User: The target is a STAS-like domain-containing protein from Staphylococcaceae.

Target sequence: MVRKKTLVVSEYVDGFVYNKQGDIIYNEISRILLNNEAVEISLENVNVVTSSFLNSAFVRFTDYLTFNEFKQKLIFKNGQPHVINMIKDRIIFAYQSNSKKIVKR

Starting nanobody, numbered sequentially along the chain: QVQLVESGGGLVQAGGSLRLSCAASGRTFSIAAMAWFRQAPGKEREFVAAVSRRGSTLYADSVKGRFTISRDNAKNTVFLQMNSLKPEDTAVYYCAAANSRGYALKVGGYDYWGQGTQVTVSS

Folding the sequences together gives this model.
Amino acid sequence: MVRKKTLVVSEYVDGFVYNKQGDIIYNEISRILLNNEAVEISLENVNVVTSSFLNSAFVRFTDYLTFNEFKQKLIFKNGQPHVINMIKDRIIFAYQSNSKKIVKR
Amino acid sequence: QVQLVESGGGLVQAGGSLRLSCAASGRTFSIAAMAWFRQAPGKEREFVAAVSRRGSTLYADSVKGRFTISRDNAKNTVFLQMNSLKPEDTAVYYCAAANSRGYALKVGGYDYWGQGTQVTVSS
Repeated sequence: MVRKKTLVVSEYVDGFVYNKQGDIIYNEISRILLNNEAVEISLENVNVVTSSFLNSAFVRFTDYLTFNEFKQKLIFKNGQPHVINMIKDRIIFAYQSNSKKIVKR
Repeated sequence: QVQLVESGGGLVQAGGSLRLSCAASGRTFSIAAMAWFRQAPGKEREFVAAVSRRGSTLYADSVKGRFTISRDNAKNTVFLQMNSLKPEDTAVYYCAAANSRGYALKVGGYDYWGQGTQVTVSS
């Protein structure tokens, strides 16, 4: 049985532009993941996001999770297609970049 | 291939502070993240804090605001500054490192472990 908890982003921050707003979301996701196996991240009322917000809130977890683990543990719901696509693109880019940086000879 | 050595543990009164250190040696260029876990008698080893190569940090709820993890990338050393210590912080503290991505917030995500250092907080 997978224990999950829902985080509604718009209940924690009133904008999705700054790193500080992303830090708040990052901290709440971290708290949930320590006590649960997954977090459902509801993007209801999240209309406009920036790269700064997405990097601070979500991309930081790519340092700690494989791509498969990220998909299993951070479940995005109720988002507008353009927001979901931005998140997917940033996450995929992060894993591609980390693979190149981590591999050394 | 990687050896981890903890230091800085000891006995301290409640409300006091300690600074733990963990030095990594060996083939350290591949270390993606370092973490502290702790284990009290009769309990499972639990996550305390982690820091990634890029400086992202994670904290357990029980220590957030009181503990600070930091990393000296030049020396591959991770530190845990523990402030406002409570008797329930008493445990053996373990340093852990993940060789590549694939680690989780749980024990199973870390490839290398130190021997542990005892922290005892008296009331």

Reply: All structures and binding outcomes here are computed, and none is backed by experiment.

User: Up, down or flat: how does mutating the binder's Ala50 to Tyr and Tyr103 to Met affect predicted binding?

Reply: Far down. Ala50, in CDR2, rests against the target's Tyr64, while Tyr103, in CDR3, grazes the target's Tyr64, Leu65 and Glu69. The variant has no reliable pose. A ring at position 50 may crowd Tyr64, but the two effects cannot be separated.

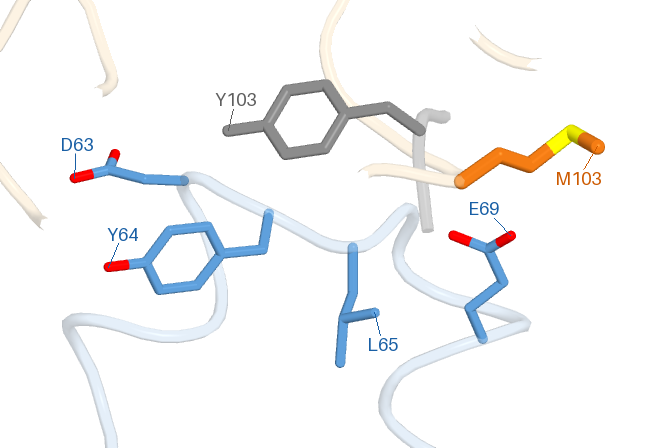
Tyr103 to Met near the target's Asp63, Tyr64, Leu65 and Glu69, with the old side chain gray, the new one orange and target residues blue. Dashes in these pictures mark polar contacts in a single prediction; only those that persist from model to model count as bonds in the text.

User: Would Arg101 to Ser bind any differently from the best design so far?

Reply: No, essentially no differently in the prediction. This CDR3 arginine hydrogen-bonds to the backbone of the target's Thr62 and lies against Asp63, Tyr95 and Asn98. Serine keeps no lasting contact, so those interactions appear dispensable here. The starting design stays.

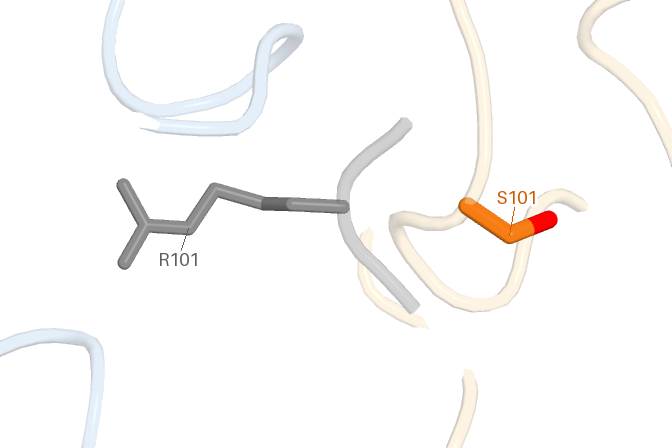
Arg101 to Ser, with the old binder laid onto the new pose and no target residue close enough to draw.

User: Consider Ala104 to Gly. Does it raise, lower or preserve predicted binding?

Reply: It lowers it. Ala104, in CDR3, only brushes the target's Tyr64, yet with glycine the binder cannot be placed confidently. Removing the methyl group may cost a small hydrophobic contact or loosen the loop.

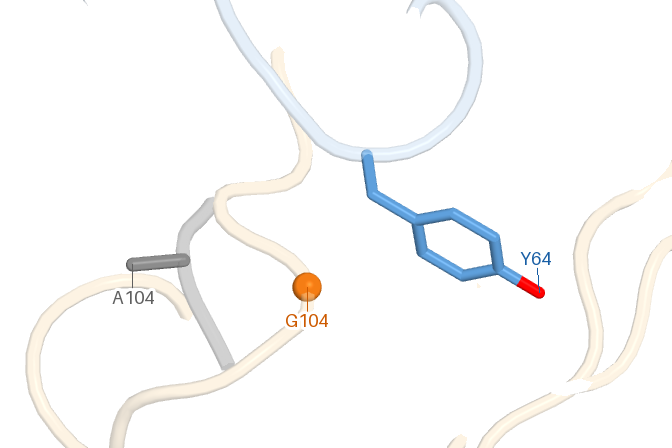
Ala104 to Gly beside the target's Tyr64, with the variant laid onto the earlier pose.

User: Is Ala50 to Met, alone, worth pursuing?

Reply: No, it is predicted to bind worse. Alanine's fit against the target's Tyr64 gives way to an uncertain pose. Both larger residues tried here accompany a decline, suggesting little spare room beside that ring.

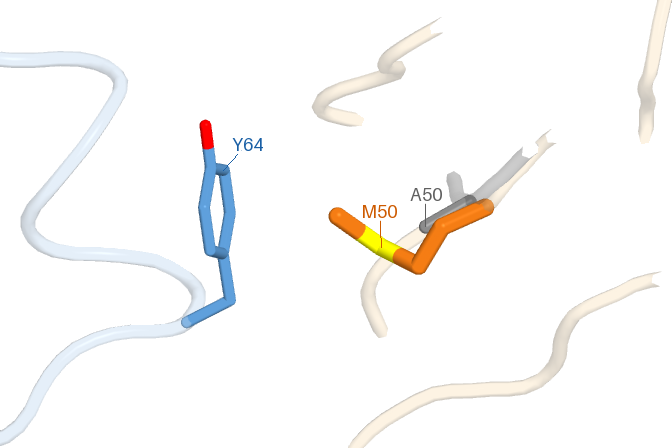
Ala50 to Met beside the target's Tyr64.

User: Does Arg54 to Gln send predicted binding up, down or nowhere?

Reply: Nowhere much. This CDR2 arginine forms a salt bridge with the target's Asp63 but also sits near its positively charged Lys101. Glutamine still touches Asp63 and keeps the hydrogen bond to Asn98. Losing an attraction and a repulsion together may even out, and Arg54 stays.

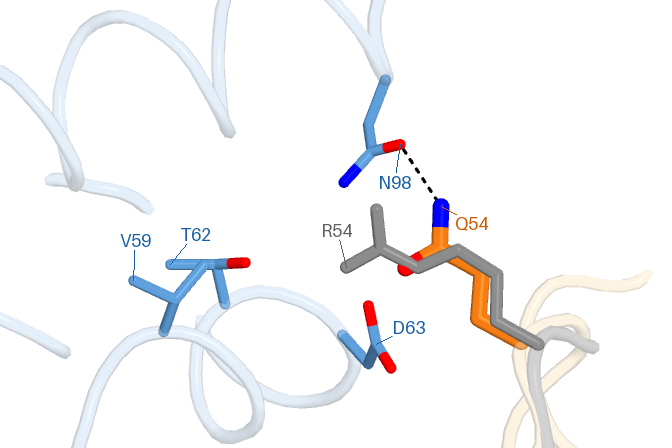
Arg54 to Gln near the target's Val59, Thr62, Asp63 and Asn98.

User: Would Gly102 to Leu change binding?

Reply: Yes, it is expected to weaken it. This CDR3 glycine skims the target's Leu65, Thr66 and Glu69, and leucine leaves no dependable pose. A bulky, greasy side chain may suit the polar threonine and glutamate poorly.

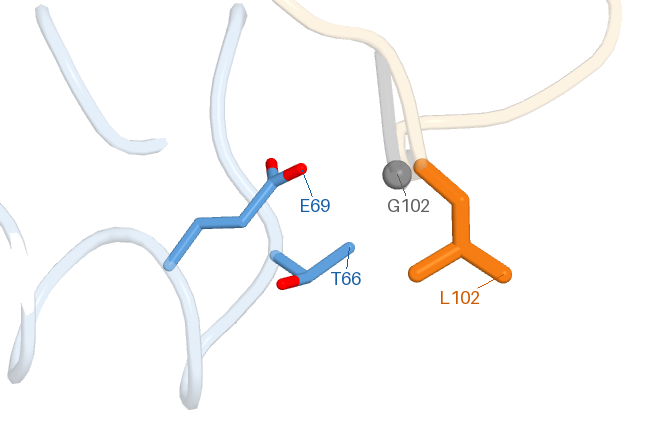
Gly102 to Leu near the target's Thr66 and Glu69.

User: Consider Ala32 to Asn with Gly102 to Ser. Is predicted binding raised, lowered or preserved?

Reply: Raised, and this becomes the best design so far. Position 32, in CDR1, has no persistent target contact either way, and Ser102 lightly touches the target's Thr66 and Glu69. The binder's Arg101 gains a backbone-to-backbone hydrogen bond with Thr66. A small polar residue may help seat the loop, though neither mutation can be credited alone.

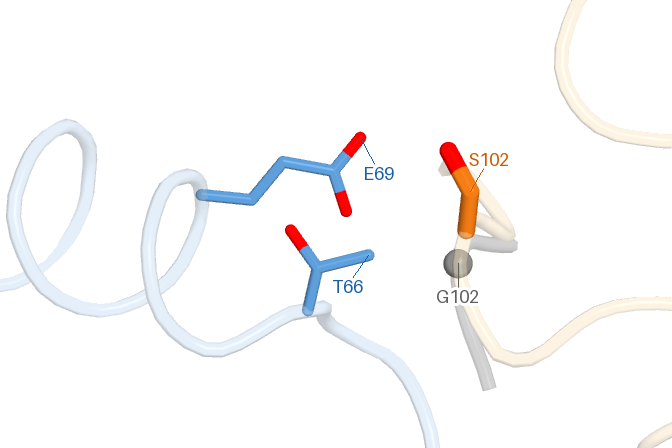
Gly102 to Ser near the target's Thr66 and Glu69.

User: Is Lys106 to Thr worth pursuing?

Reply: Yes, it is predicted to bind better, and it is carried forward. The CDR3 lysine grazes the target's Leu33 and Leu34, while threonine makes no regular contact. The binder's Tyr103 now leans on the target's Glu69, and its Arg54 stops packing against Asp63. Removing a long, charged side chain from beside the leucines may let the loop settle.

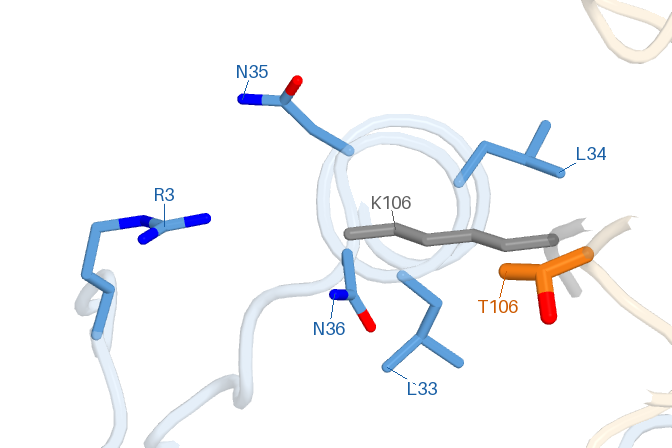
Lys106 to Thr near the target's Leu33, Leu34, Asn35 and Asn36.

User: Up, down or flat in the predictions: Phe29 to Ser with Tyr103 to Gly?

Reply: Up, and both mutations join the best design so far. Position 29, in CDR1, stays off the target. Tyr103 has been hydrogen-bonding to the backbone of the target's Leu33 and lying against Leu65, Glu69 and Lys73. Glycine keeps only the backbone hydrogen bond to Glu69.

Elsewhere, the binder's Asn32 gains a hydrogen bond to the backbone of the target's Asp63, and its Ala50 gains a backbone bond to Tyr64, although its Ala33 and Ala104 each lose an interaction with that tyrosine. The binder's framework Lys64 trades an unfavorable closeness to the target's Arg31 for contact with Asn27. Shedding the ring at 103 may let the binder reseat, but Ser29 could also contribute.

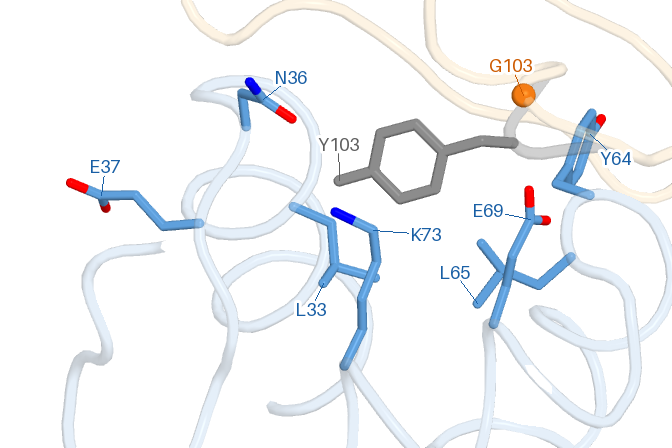
Tyr103 to Gly near the target's Leu33, Leu65, Glu69 and Lys73.

User: Would Ala98 to Gly with Ala104 to Val bind any differently?

Reply: Yes, more weakly by prediction. Position 98, in CDR3, has no stable target contact either way. Val104 keeps alanine's packing against the target's Tyr64 and adds a backbone hydrogen bond to it. However, the binder's Ala50 loses its bond to Tyr64, its Arg101 lets go of Thr62, and its Lys64 again approaches the target's Arg31. Either mutation could cause this shift.

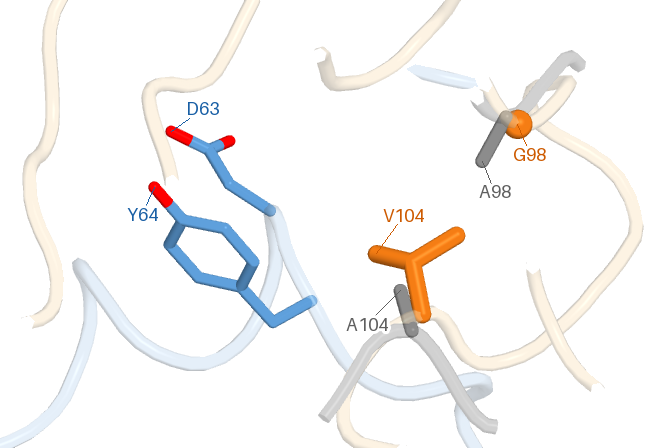
Ala104 to Val and Ala98 to Gly, with the target's Asp63 and Tyr64.

User: Consider Ala104 to Val with Asp111 to Ala. What happens to predicted binding?

Reply: It is preserved, and the best design so far stands. Val104 rests on the target's Tyr64 as alanine does, and position 111, in CDR3, stays clear of the target. The binder's Asn32 and Ser102 lose their hydrogen bonds to Asp63 and Glu69 without evident cost. Valine seems tolerable here, which casts suspicion on Gly98 in the previous variant.

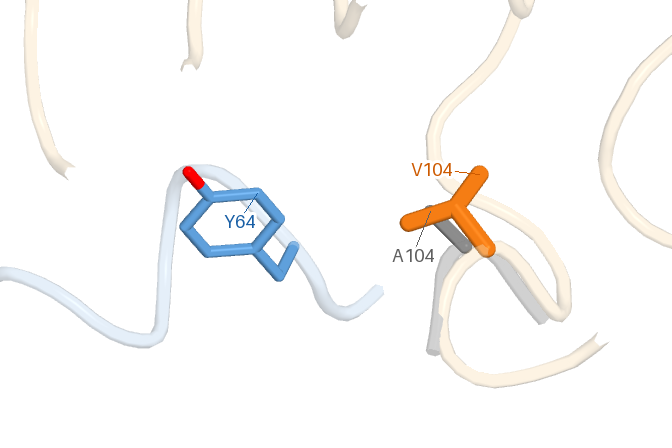
Ala104 to Val beside the target's Tyr64.

User: Is Ala104 to Val with Tyr110 to Val worth pursuing?

Reply: No, it is predicted to bind far worse. Val104 swaps packing against the target's Tyr64 for a backbone hydrogen bond, and position 110, in CDR3, has no sustained target contact. CDR2 loosens: Ala50 and Ser52 lose their backbone bonds to Tyr64, and Leu58 leaves the target's Tyr26. Since Val104 can be tolerated, the change at 110 is the likelier cause.

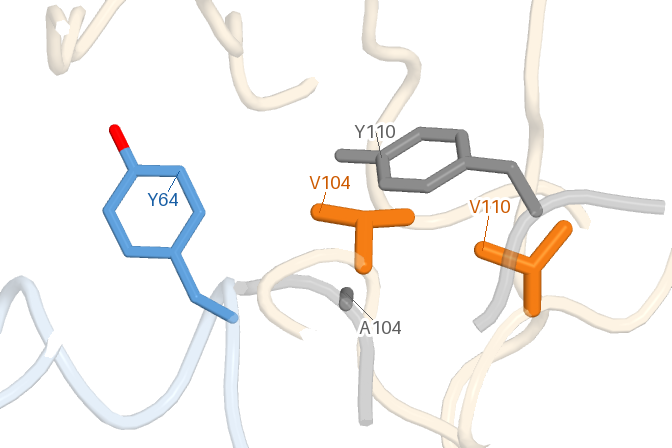
Ala104 to Val and Tyr110 to Val, with the target's Tyr64.

User: Which way does predicted binding go with Ala104 to Gly and Leu105 to Phe?

Reply: Down. Leu105, in CDR3, nestles among the target's Leu33, Leu34, Tyr64 and Leu65. Phenylalanine keeps these and also reaches Phe61, while Gly104 trades packing on Tyr64 for a backbone hydrogen bond. The binder's Leu58 loses the target's Tyr26, and its Lys64 shifts from Asn27 toward Arg31. Gly104 is already unfavorable alone in the starting design, so phenylalanine may not be to blame.

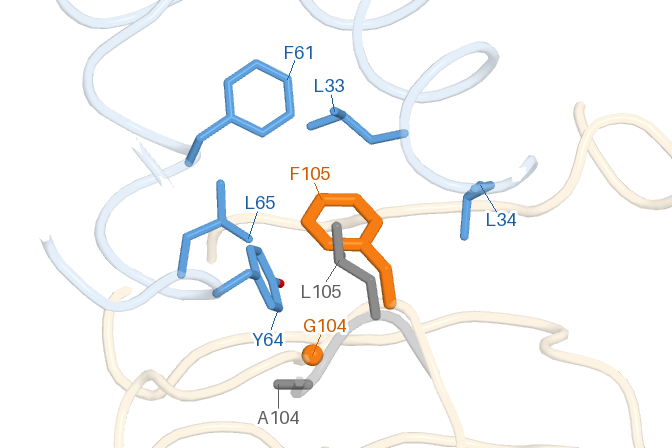
Leu105 to Phe and Ala104 to Gly among the target's Leu33, Leu34, Phe61, Tyr64 and Leu65.

User: Would Asn32 to Leu with Ser56 to Arg make a difference?

Reply: Yes, modelled binding is much weaker, with no trustworthy pose. Asn32 hydrogen-bonds to the backbone of the target's Asp63, which a leucine side chain cannot do. Ser56, in CDR2, makes a backbone bond to Tyr64, and arginine there might crowd the site or repel the target's Arg60. Either could be responsible.

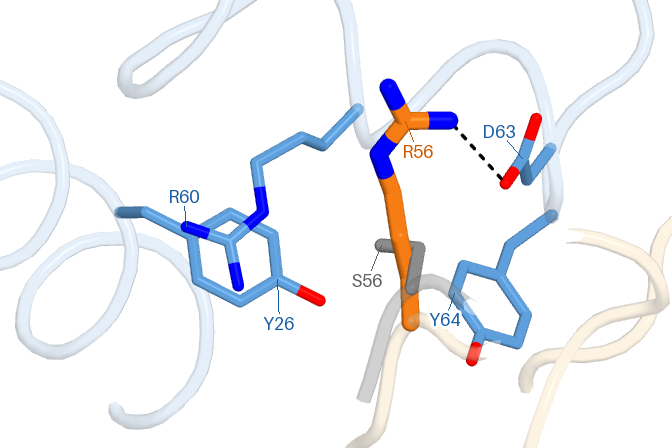
Ser56 to Arg near the target's Tyr26, Arg60, Asp63 and Tyr64.

User: Consider Ser52 to Asn with Arg101 to Lys. Is predicted binding raised, lowered or preserved?

Reply: Sharply lowered. Asn52, in CDR2, keeps serine's hydrogen bonds to the target's Asp63 and Tyr64. Arg101 by now lies along the target from Thr62 to Thr66 and reaches Asn98, whereas lysine keeps the Thr62 backbone bond but packs only against Asp63 and Leu65. The binder's Ser102 also loses its bond to Glu69. These changes hardly explain so large a drop.

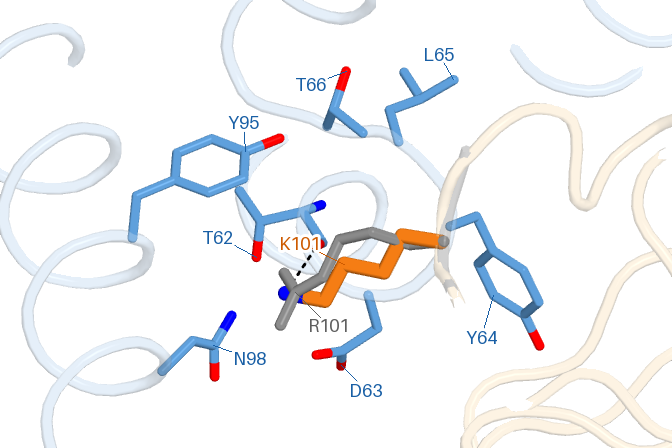
Arg101 to Lys near the target's Thr62 to Thr66, Tyr95 and Asn98.

User: Is Arg54 to Asp with Arg101 to Pro worth pursuing?

Reply: No, it is expected to bind far worse, and no clear pose emerges. Arg54 hydrogen-bonds to the target's Thr62 and pairs with Asp63, so aspartate would replace attraction with repulsion. Proline removes the long side chain at 101 and constrains the loop's backbone. Both positions tolerate milder substitutions earlier, so reversed charge, rigidity or both may be the problem.

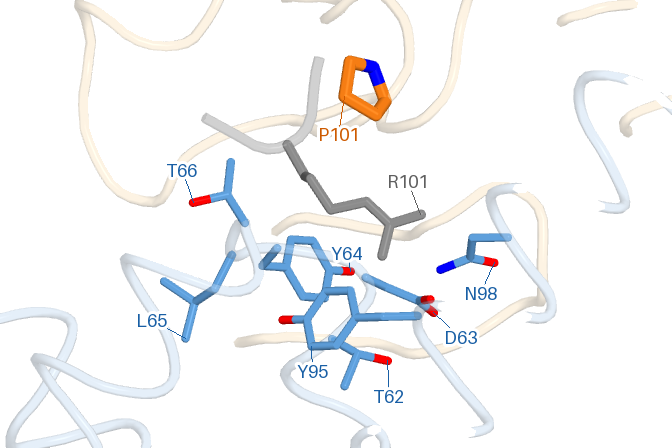
Arg101 to Pro near the target's Thr62 to Thr66, Tyr95 and Asn98, with the variant laid onto the earlier pose.

User: Up, down or flat for predicted binding: Ser52 to Ala with Arg101 to Lys?

Reply: Flat, so neither is kept. Ala52 loses the hydrogen bond to the target's Asp63 but rests against Asp63 and Tyr64 and keeps its backbone bond to Tyr64. The binder's Ser56 picks up a bond to Asp63, perhaps compensating. Lys101 only grazes Thr66. With lysine tolerated here, the earlier drop points to Asn52, perhaps too large for that spot.

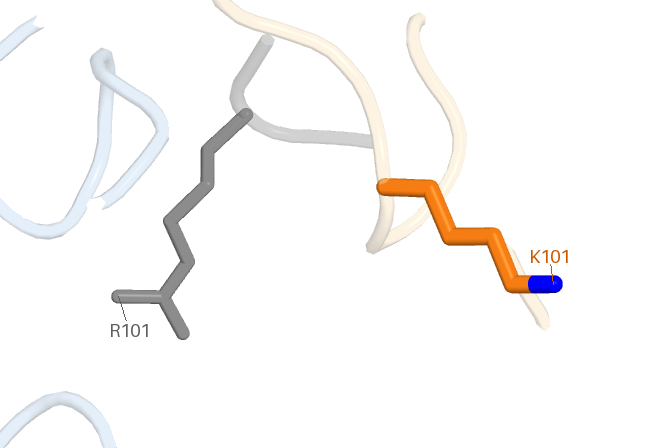
Arg101 to Lys, with the old binder laid onto the new pose and no target residue close enough to draw.

User: Would Tyr110 to Val alone bind any differently?

Reply: Yes, far more weakly in the prediction. Neither residue holds a contact with the target, yet the binder's Ala50 and Ser52 again lose their backbone bonds to Tyr64, and its Leu58 loses Tyr26. This mutation thus suffices for a large decline. The tyrosine probably supports the shape of CDR3, and through it the whole binding face.

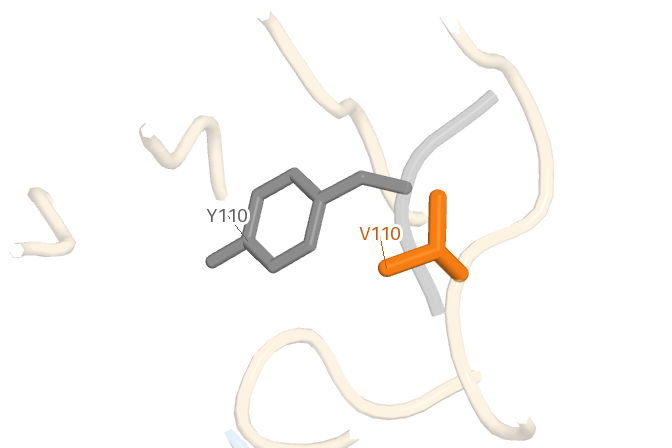
Tyr110 to Val, with no target residue close enough to draw.

User: Which design is best overall?

Reply: The one carrying Phe29 to Ser, Ala32 to Asn, Gly102 to Ser, Tyr103 to Gly and Lys106 to Thr. It is predicted to bind far better than the start, with moderate confidence in its interface.

Final sequence: QVQLVESGGGLVQAGGSLRLSCAASGRTSSINAMAWFRQAPGKEREFVAAVSRRGSTLYADSVKGRFTISRDNAKNTVFLQMNSLKPEDTAVYYCAAANSRSGALTVGGYDYWGQGTQVTVSS

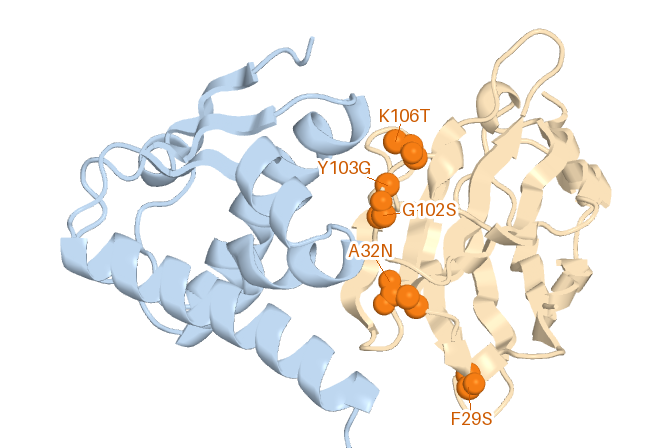
The final complex, with the target pale blue, the binder pale orange and side chains that differ from the start as orange spheres.

User: What does this target want from a binder?

Reply: The predictions favor a close fit around the target's Asp63 and Tyr64, at the end of a helix. Small residues at binder positions 50, 52 and 56 make backbone hydrogen bonds to Tyr64, with alanine at 104 resting against its ring. The binder's hydrophobic Phe47, Leu58 and Leu105 cover a neighboring helix bearing Tyr26, Leu33 and Leu34, though their importance is not isolated.

Toward the target's Thr66 and Glu69, the favored design has small residues, Ser102 and Gly103, and further along the loop threonine beats lysine at 106. The binder's Arg54 and Arg101 make visible contacts, but glutamine at 54 and serine or lysine at 101 can be tolerated.

The predictions argue against bulk at 50, leucine at 102, glycine at 104 and, less certainly, asparagine at 52. They also disfavor Leu32 with Arg56, and Asp54 with Pro101. They strongly favor keeping Tyr110, which appears to support the interface without touching the target.